Our target is a type II toxin-antitoxin system HicA family toxin from a Chloroflexota bacterium.

Target sequence: MTLRSRYQRTLERIFARPTASDIRWAEVISLMRALDVEISEGSGSRVRFRRDTISAIVHRRHPRPVLSQPAVRTVANFFNDIGVSP

Starting minibinder: SEEREDRLLERLYDRVQRFRRRLKRRAIREIDAAGESPGSREAMYRRAAEEIDAKLERMLDVLEARIREAARSGDEGSAEEVLREIEELFDE

Backbone model:
């Protein structure tokens, strides 16, 4: 892994088992930006992540600060699909 | 309640994401089997991904509205039906 230690720690937490319940949206957004993942918001509560042909859509209720566990699993799967792992 | 609605929506999004991944893998296999040149395959992958994403977002608009209505009215049967519909697509 070539990420800075803060991002590496967030990545490790995203893949942790059992699934973490304390990962903040700000941490995930920062990590996605550091990896040049395209981020966009759709109608209502949708957050989209995209790189090339790989995409993920997660439910986010503003202003909730942490990801739900299903959202964490979706993010982990997205990273796996784009070849990123801790 | 708002918490119930959120939990149902999380389940919906999770299922739609799994279905999306399956559809994209199938499309890739079909494109690879067609024997196109590497340059053509890349364009075909992108087009297929865009079409799948657009279709699933339209589907999600409809299913999300149904989940929100079911949650407001306390109709768990309707909510579970929506979630089951996605599972059935997955089982093709």
């Amino acid at each position: 892994m070539t990420l800075r230690s803060r991002y590496q720690r967030t990545l490790e937490r995203i893949f942790a088992r059992p699934t973490a319940s304390d990962i903040r949206w700000a941490e995930v957004i920062s990590l996605m930006r550091a990896l040049d993942v395209e981020i966009s918001e759709g109608s209502g509560s949708r957050v989209r992540f995209r790189r090339d042909t790989i995409s993920a859509i997660v439910h986010r209720r503003h202003p909730r600060p942490v990801l739900s566990q299903p959202a964490v699993r979706t993010v982990a799967n997205f990273f796996n699909d784009i070849g990123v792992s801790p | 309640s708002e918490e119930r609605e959120d939990r149902l929506l999380e389940r919906l999004y999770d299922r739609v994401q799994r279905f999306r991944r399956r559809l994209k893998r199938r499309a890739i296999r079909e494109i690879d089997a067609a024997g196109e040149s590497p340059g053509s395959r890349e364009a075909m992958y992108r087009r297929a991904a865009e079409e799948i994403d657009a279709k699933l977002e339209r589907m999600l608009d409809v299913l999300e509205a149904r989940i929100r209505e079911a949650a407001r009215s306390g109709d768990e049967g309707s909510a579970e039906e929506v979630l089951r519909e996605i599972e059935e697509l997955f089982d093709e």

Every structure and outcome here is a computational prediction, and none has been checked by experiment.

## E2K+D61K

We begin with E2K+D61K. Binder E2, in helix 1, forms a salt bridge with target R61, and binder D61, in helix 2, forms one with target R46. The mutant is predicted to be severely damaging. Neither lysine finds a steady partner, and binder Y13 loses its hydrogen bond to target R46. Positive charges facing arginines are the likely problem, though we cannot apportion the blame.

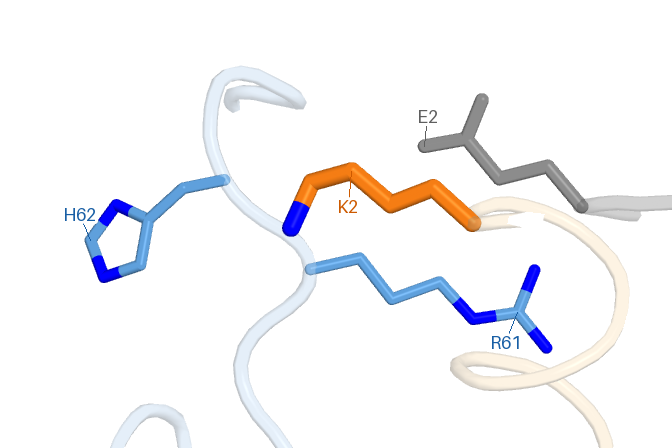
E2K beside target R61 and H62, with the old side chain gray, the new one orange and target residues blue. Each close-up shows one of several predicted models, with close polar atoms joined by dashes; the text follows the consensus of the predictions, so the two can differ.

## D14V

Binder D14, in helix 1, has no steady contact with the target. Replacing it with valine is predicted to be beneficial. V14 only grazes target P70, so contacts explain little, but a nonpolar side chain may suit the proline ring better than a carboxylate does. This mutant becomes the parent, the best design so far, on which we build.

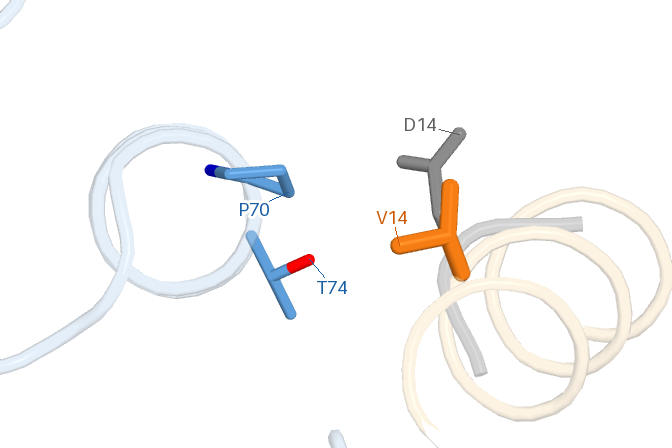
D14V with target P70 and T74.

## L9V+E57V

Next comes L9V+E57V. Binder L9 rests on target H59, while binder E57 pairs with R46 and R48 on the target's sheet. Together the replacements are predicted to destabilize the complex greatly. V9 still meets H59, but V57 merely brushes target R46 and I57, and binder E2 and D6 lose polar contacts. Removing the acid is a plausible cause, although the shorter side chain at 9 may contribute.

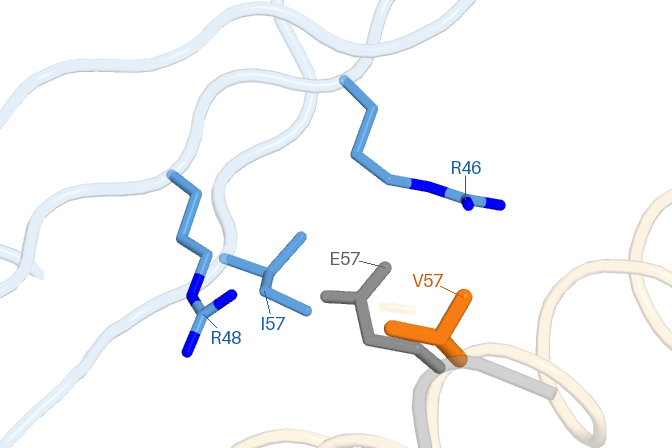
E57V with target R46, R48 and I57.

## Y13W

Binder Y13 lies against target R46, I57, V58 and H59, and hydrogen-bonds to R46. Y13W is predicted to be highly deleterious. The mutant cannot be placed on the target with confidence, so we have no new contacts to read. Perhaps the larger ring, which also lacks the hydroxyl, does not fit here.

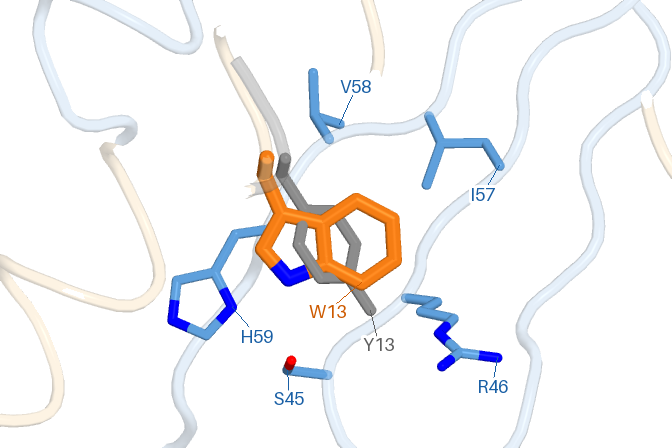
Y13W with target S45, R46, I57, V58 and H59.

## E3D

Near the binder's N-terminus, E3 makes only glancing contact with target R61. The prediction for E3D is neutral. The aspartate gains a salt bridge with target R64, but an exposed pair at the edge of the interface may be worth little. We keep the parent.

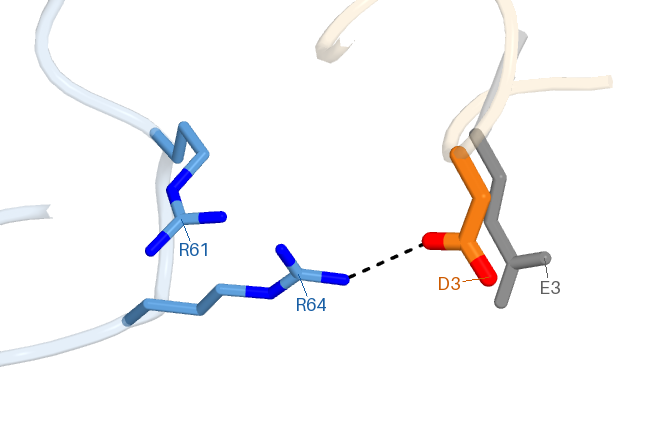
E3D with target R61 and R64.

## E10D+Q17N

Now E10D+Q17N shortens two side chains in helix 1. Binder E10 hydrogen-bonds to target S68 and touches P70; binder Q17 touches target A56 and hydrogen-bonds to the backbone of S55 and I57. This combination is predicted to stabilize the complex.

D10 retains the glutamate's contacts. N17 gives up the S55 bond, keeps the one to I57, and nestles against A56 and I57, while binder V14 now rests on target P70. Shorter side chains may let the helix sit more snugly, though neither replacement can be credited alone. Both join D14V in the new parent.

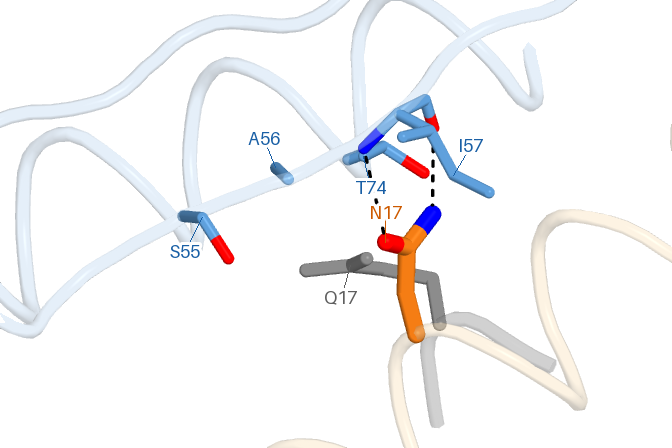
Q17N with target S55, A56, I57 and T74.

## E64Q

In helix 2, binder E64 forms a salt bridge with target R46. E64Q is predicted to be tolerated, without any gain. Glutamine hydrogen-bonds to the same arginine. The charge may be dispensable because binder E57 and D61 also pair with it.

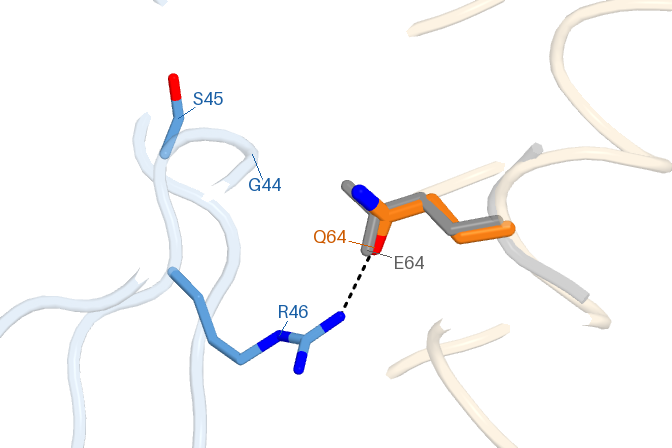
E64Q with target G44, S45 and R46.

## E57D

We return to binder E57, the partner of target R46 and R48. Shortening it to aspartate is predicted to be neutral. D57 keeps only the R48 salt bridge, and binder Y13 and R20 lose hydrogen bonds. Set beside the mutant containing E57V, this suggests that charge matters more here than length.

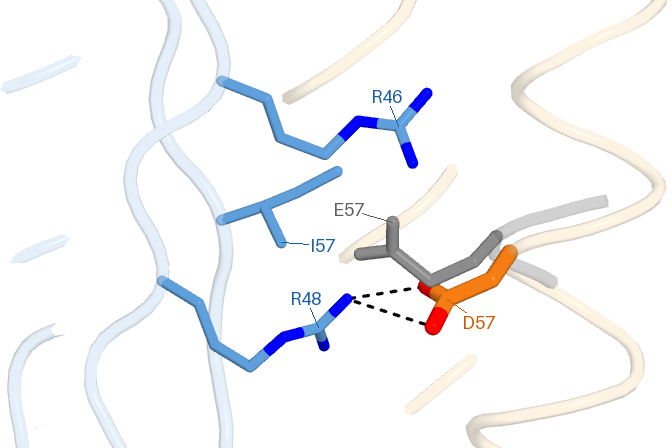
E57D with target R46, R48 and I57.

## A49V

Binder A49, in helix 2, sits against target T53. A deleterious effect is predicted for A49V. Valine still touches T53, but binder V14 and R21 lose their packing on target P70 and N77. Its bulk may nudge the binder out of place, and β-branched residues are also less favorable in helices.

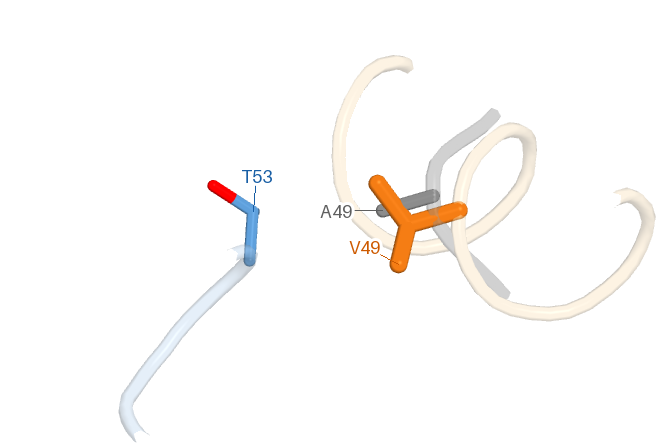
A49V with target T53.

## R20K+R21K

Binder R20 hydrogen-bonds to target S55, and its neighbor R21 lies on target N77 and pairs with D81. The double replacement R20K+R21K is predicted to be tolerated. K20 keeps the hydrogen bond and K21 the salt bridge, though the N77 contact goes. Lysine apparently supplies enough of the same chemistry, but brings no advantage.

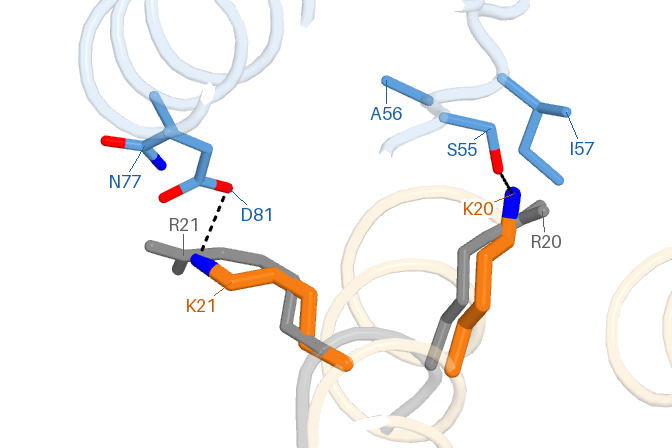
R20K+R21K with target S55, A56, I57, N77 and D81.

## E30R

Farther along helix 1, binder E30 has no lasting target contact. Reversing its charge with E30R is predicted to be neutral. The arginine finds no partner either, as we might expect away from the interface.

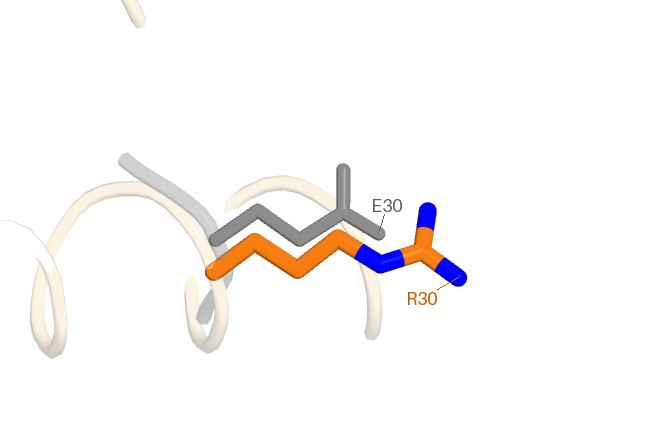
E30R, with no target residue close enough to be drawn.

## R21K

Here we take R21K alone, at the binder position that meets target N77 and D81. The replacement is predicted to be tolerated, and the parent stays. Lysine again holds D81 and releases N77. Binder V14 also slips off target P70, which suggests that this contact is not decisive.

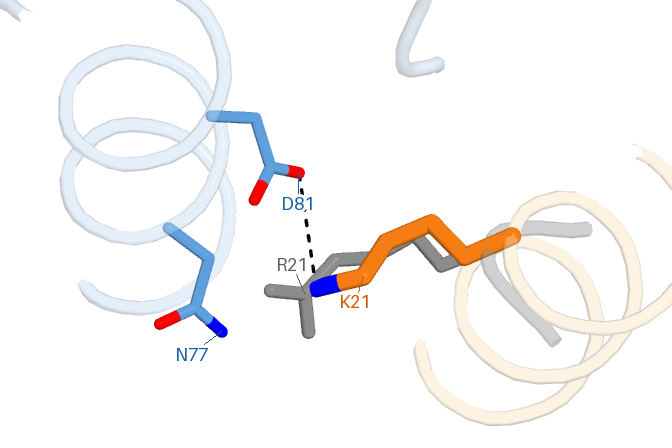
R21K with target N77 and D81.

## R46Q+E64D

In R46Q+E64D, the arginine we replace is the binder's own R46, which just brushes target T53; binder E64 pairs with target R46. The predicted effect is neutral. Q46 skims target D52 and T53, and D64 hardly reaches the target arginine. As with E64Q, the salt bridge from position 64 seems expendable.

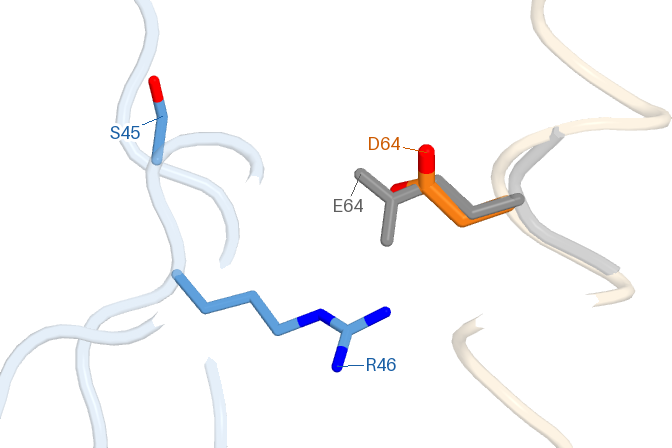
E64D with target S45 and R46.

## R21N

R21N removes the charge from the binder residue that touches target N77 and pairs with D81. This replacement is predicted to be tolerated, with no improvement. Asparagine only grazes target S55 and D81, while binder R20 gains a hydrogen bond to the S55 backbone. So even the D81 salt bridge appears optional.

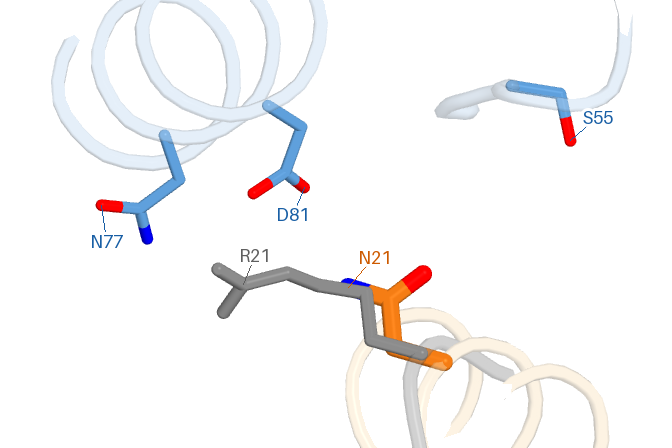
R21N with target S55, N77 and D81.

## R20P

Binder R20 hydrogen-bonds to target S55 from within helix 1. R20P is predicted to be damaging. Proline makes no steady target contact, and binder R21 loses its packing on target N77. Since the mutant containing E57D loses the same S55 bond without penalty, the likelier cause is proline's distortion of the helix.

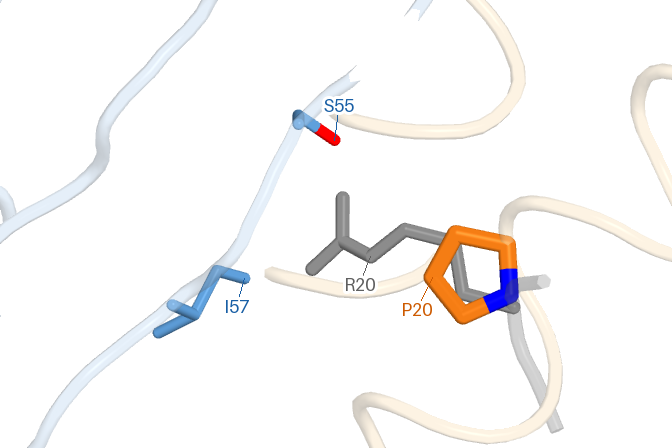
R20P with target S55 and I57.

## K24E+D53E

Binder K24 and D53, on different helices, both hydrogen-bond to target S55, and K24 also reaches the backbone of target T53. K24E+D53E is predicted to destabilize the complex.

Yet there are new contacts: E24 touches target I54 and hydrogen-bonds to S55, while E53 turns to form salt bridges with target R48 and R50. Meanwhile, binder D6 loses its hydrogen bond to target H59. The contacts offer no clear explanation, though swapping a neighboring base and acid for two acids may introduce repulsion within the binder.

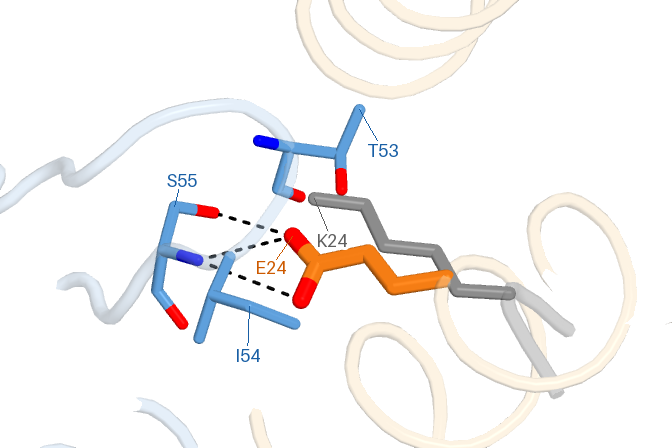
K24E with target T53, I54 and S55.

## D6E

Binder D6 hydrogen-bonds to target H59, forms a salt bridge with target R61, and lies against both. For D6E, the prediction is neutral. Glutamate loses the salt bridge but preserves the hydrogen bond and packing, which may be enough. The parent stays.

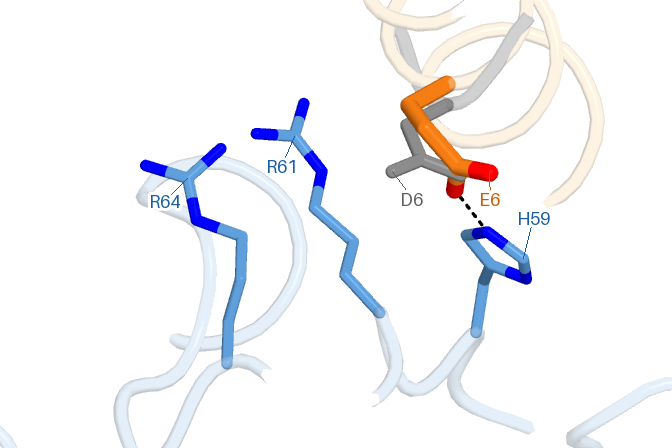
D6E with target H59, R61 and R64.

## The resulting design

The best design is E10D+D14V+Q17N. It is predicted to be far better than the starting binder, and its interface is modelled with confidence.

Final sequence: SEEREDRLLDRLYVRVNRFRRRLKRRAIREIDAAGESPGSREAMYRRAAEEIDAKLERMLDVLEARIREAARSGDEGSAEEVLREIEELFDE

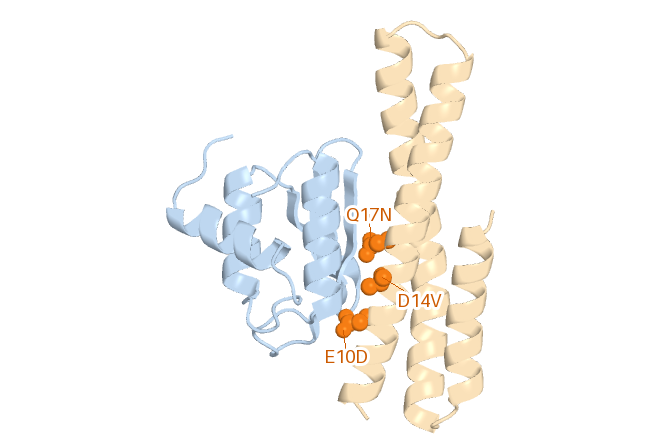
The whole final complex, with the target pale blue, the binder pale orange and side chains that differ from the start as orange spheres.

## What this target wants

The predictions favor a binder whose first helix lies along the target strand from S55 to H59. Binder Y13 anchors it, with L9 and an acid at 6 meeting target H59. Nearby, the preferred side chains are compact: valine at 14 by target P70, together with the pair of aspartate at 10 for target S68 and asparagine at 17 for the backbone of target I57.

They also favor acids facing the target's arginines: binder position 2 toward target R61, and binder positions 57 and 61 toward target R46 and R48. That evidence comes from double mutants, so individual contributions remain uncertain. Around target T53 and S55, the models prefer a small residue at binder position 49 and the original K24 and D53 pair. Binder positions 3, 21, 30, 46 and 64 accept the alternatives tried, as does 20 with lysine.

The predictions argue against lysines facing the target's arginines, the two valines at 9 and 57, tryptophan at 13, extra bulk at 49 and proline at 20. In these models, an added salt bridge alone does not ensure a better design.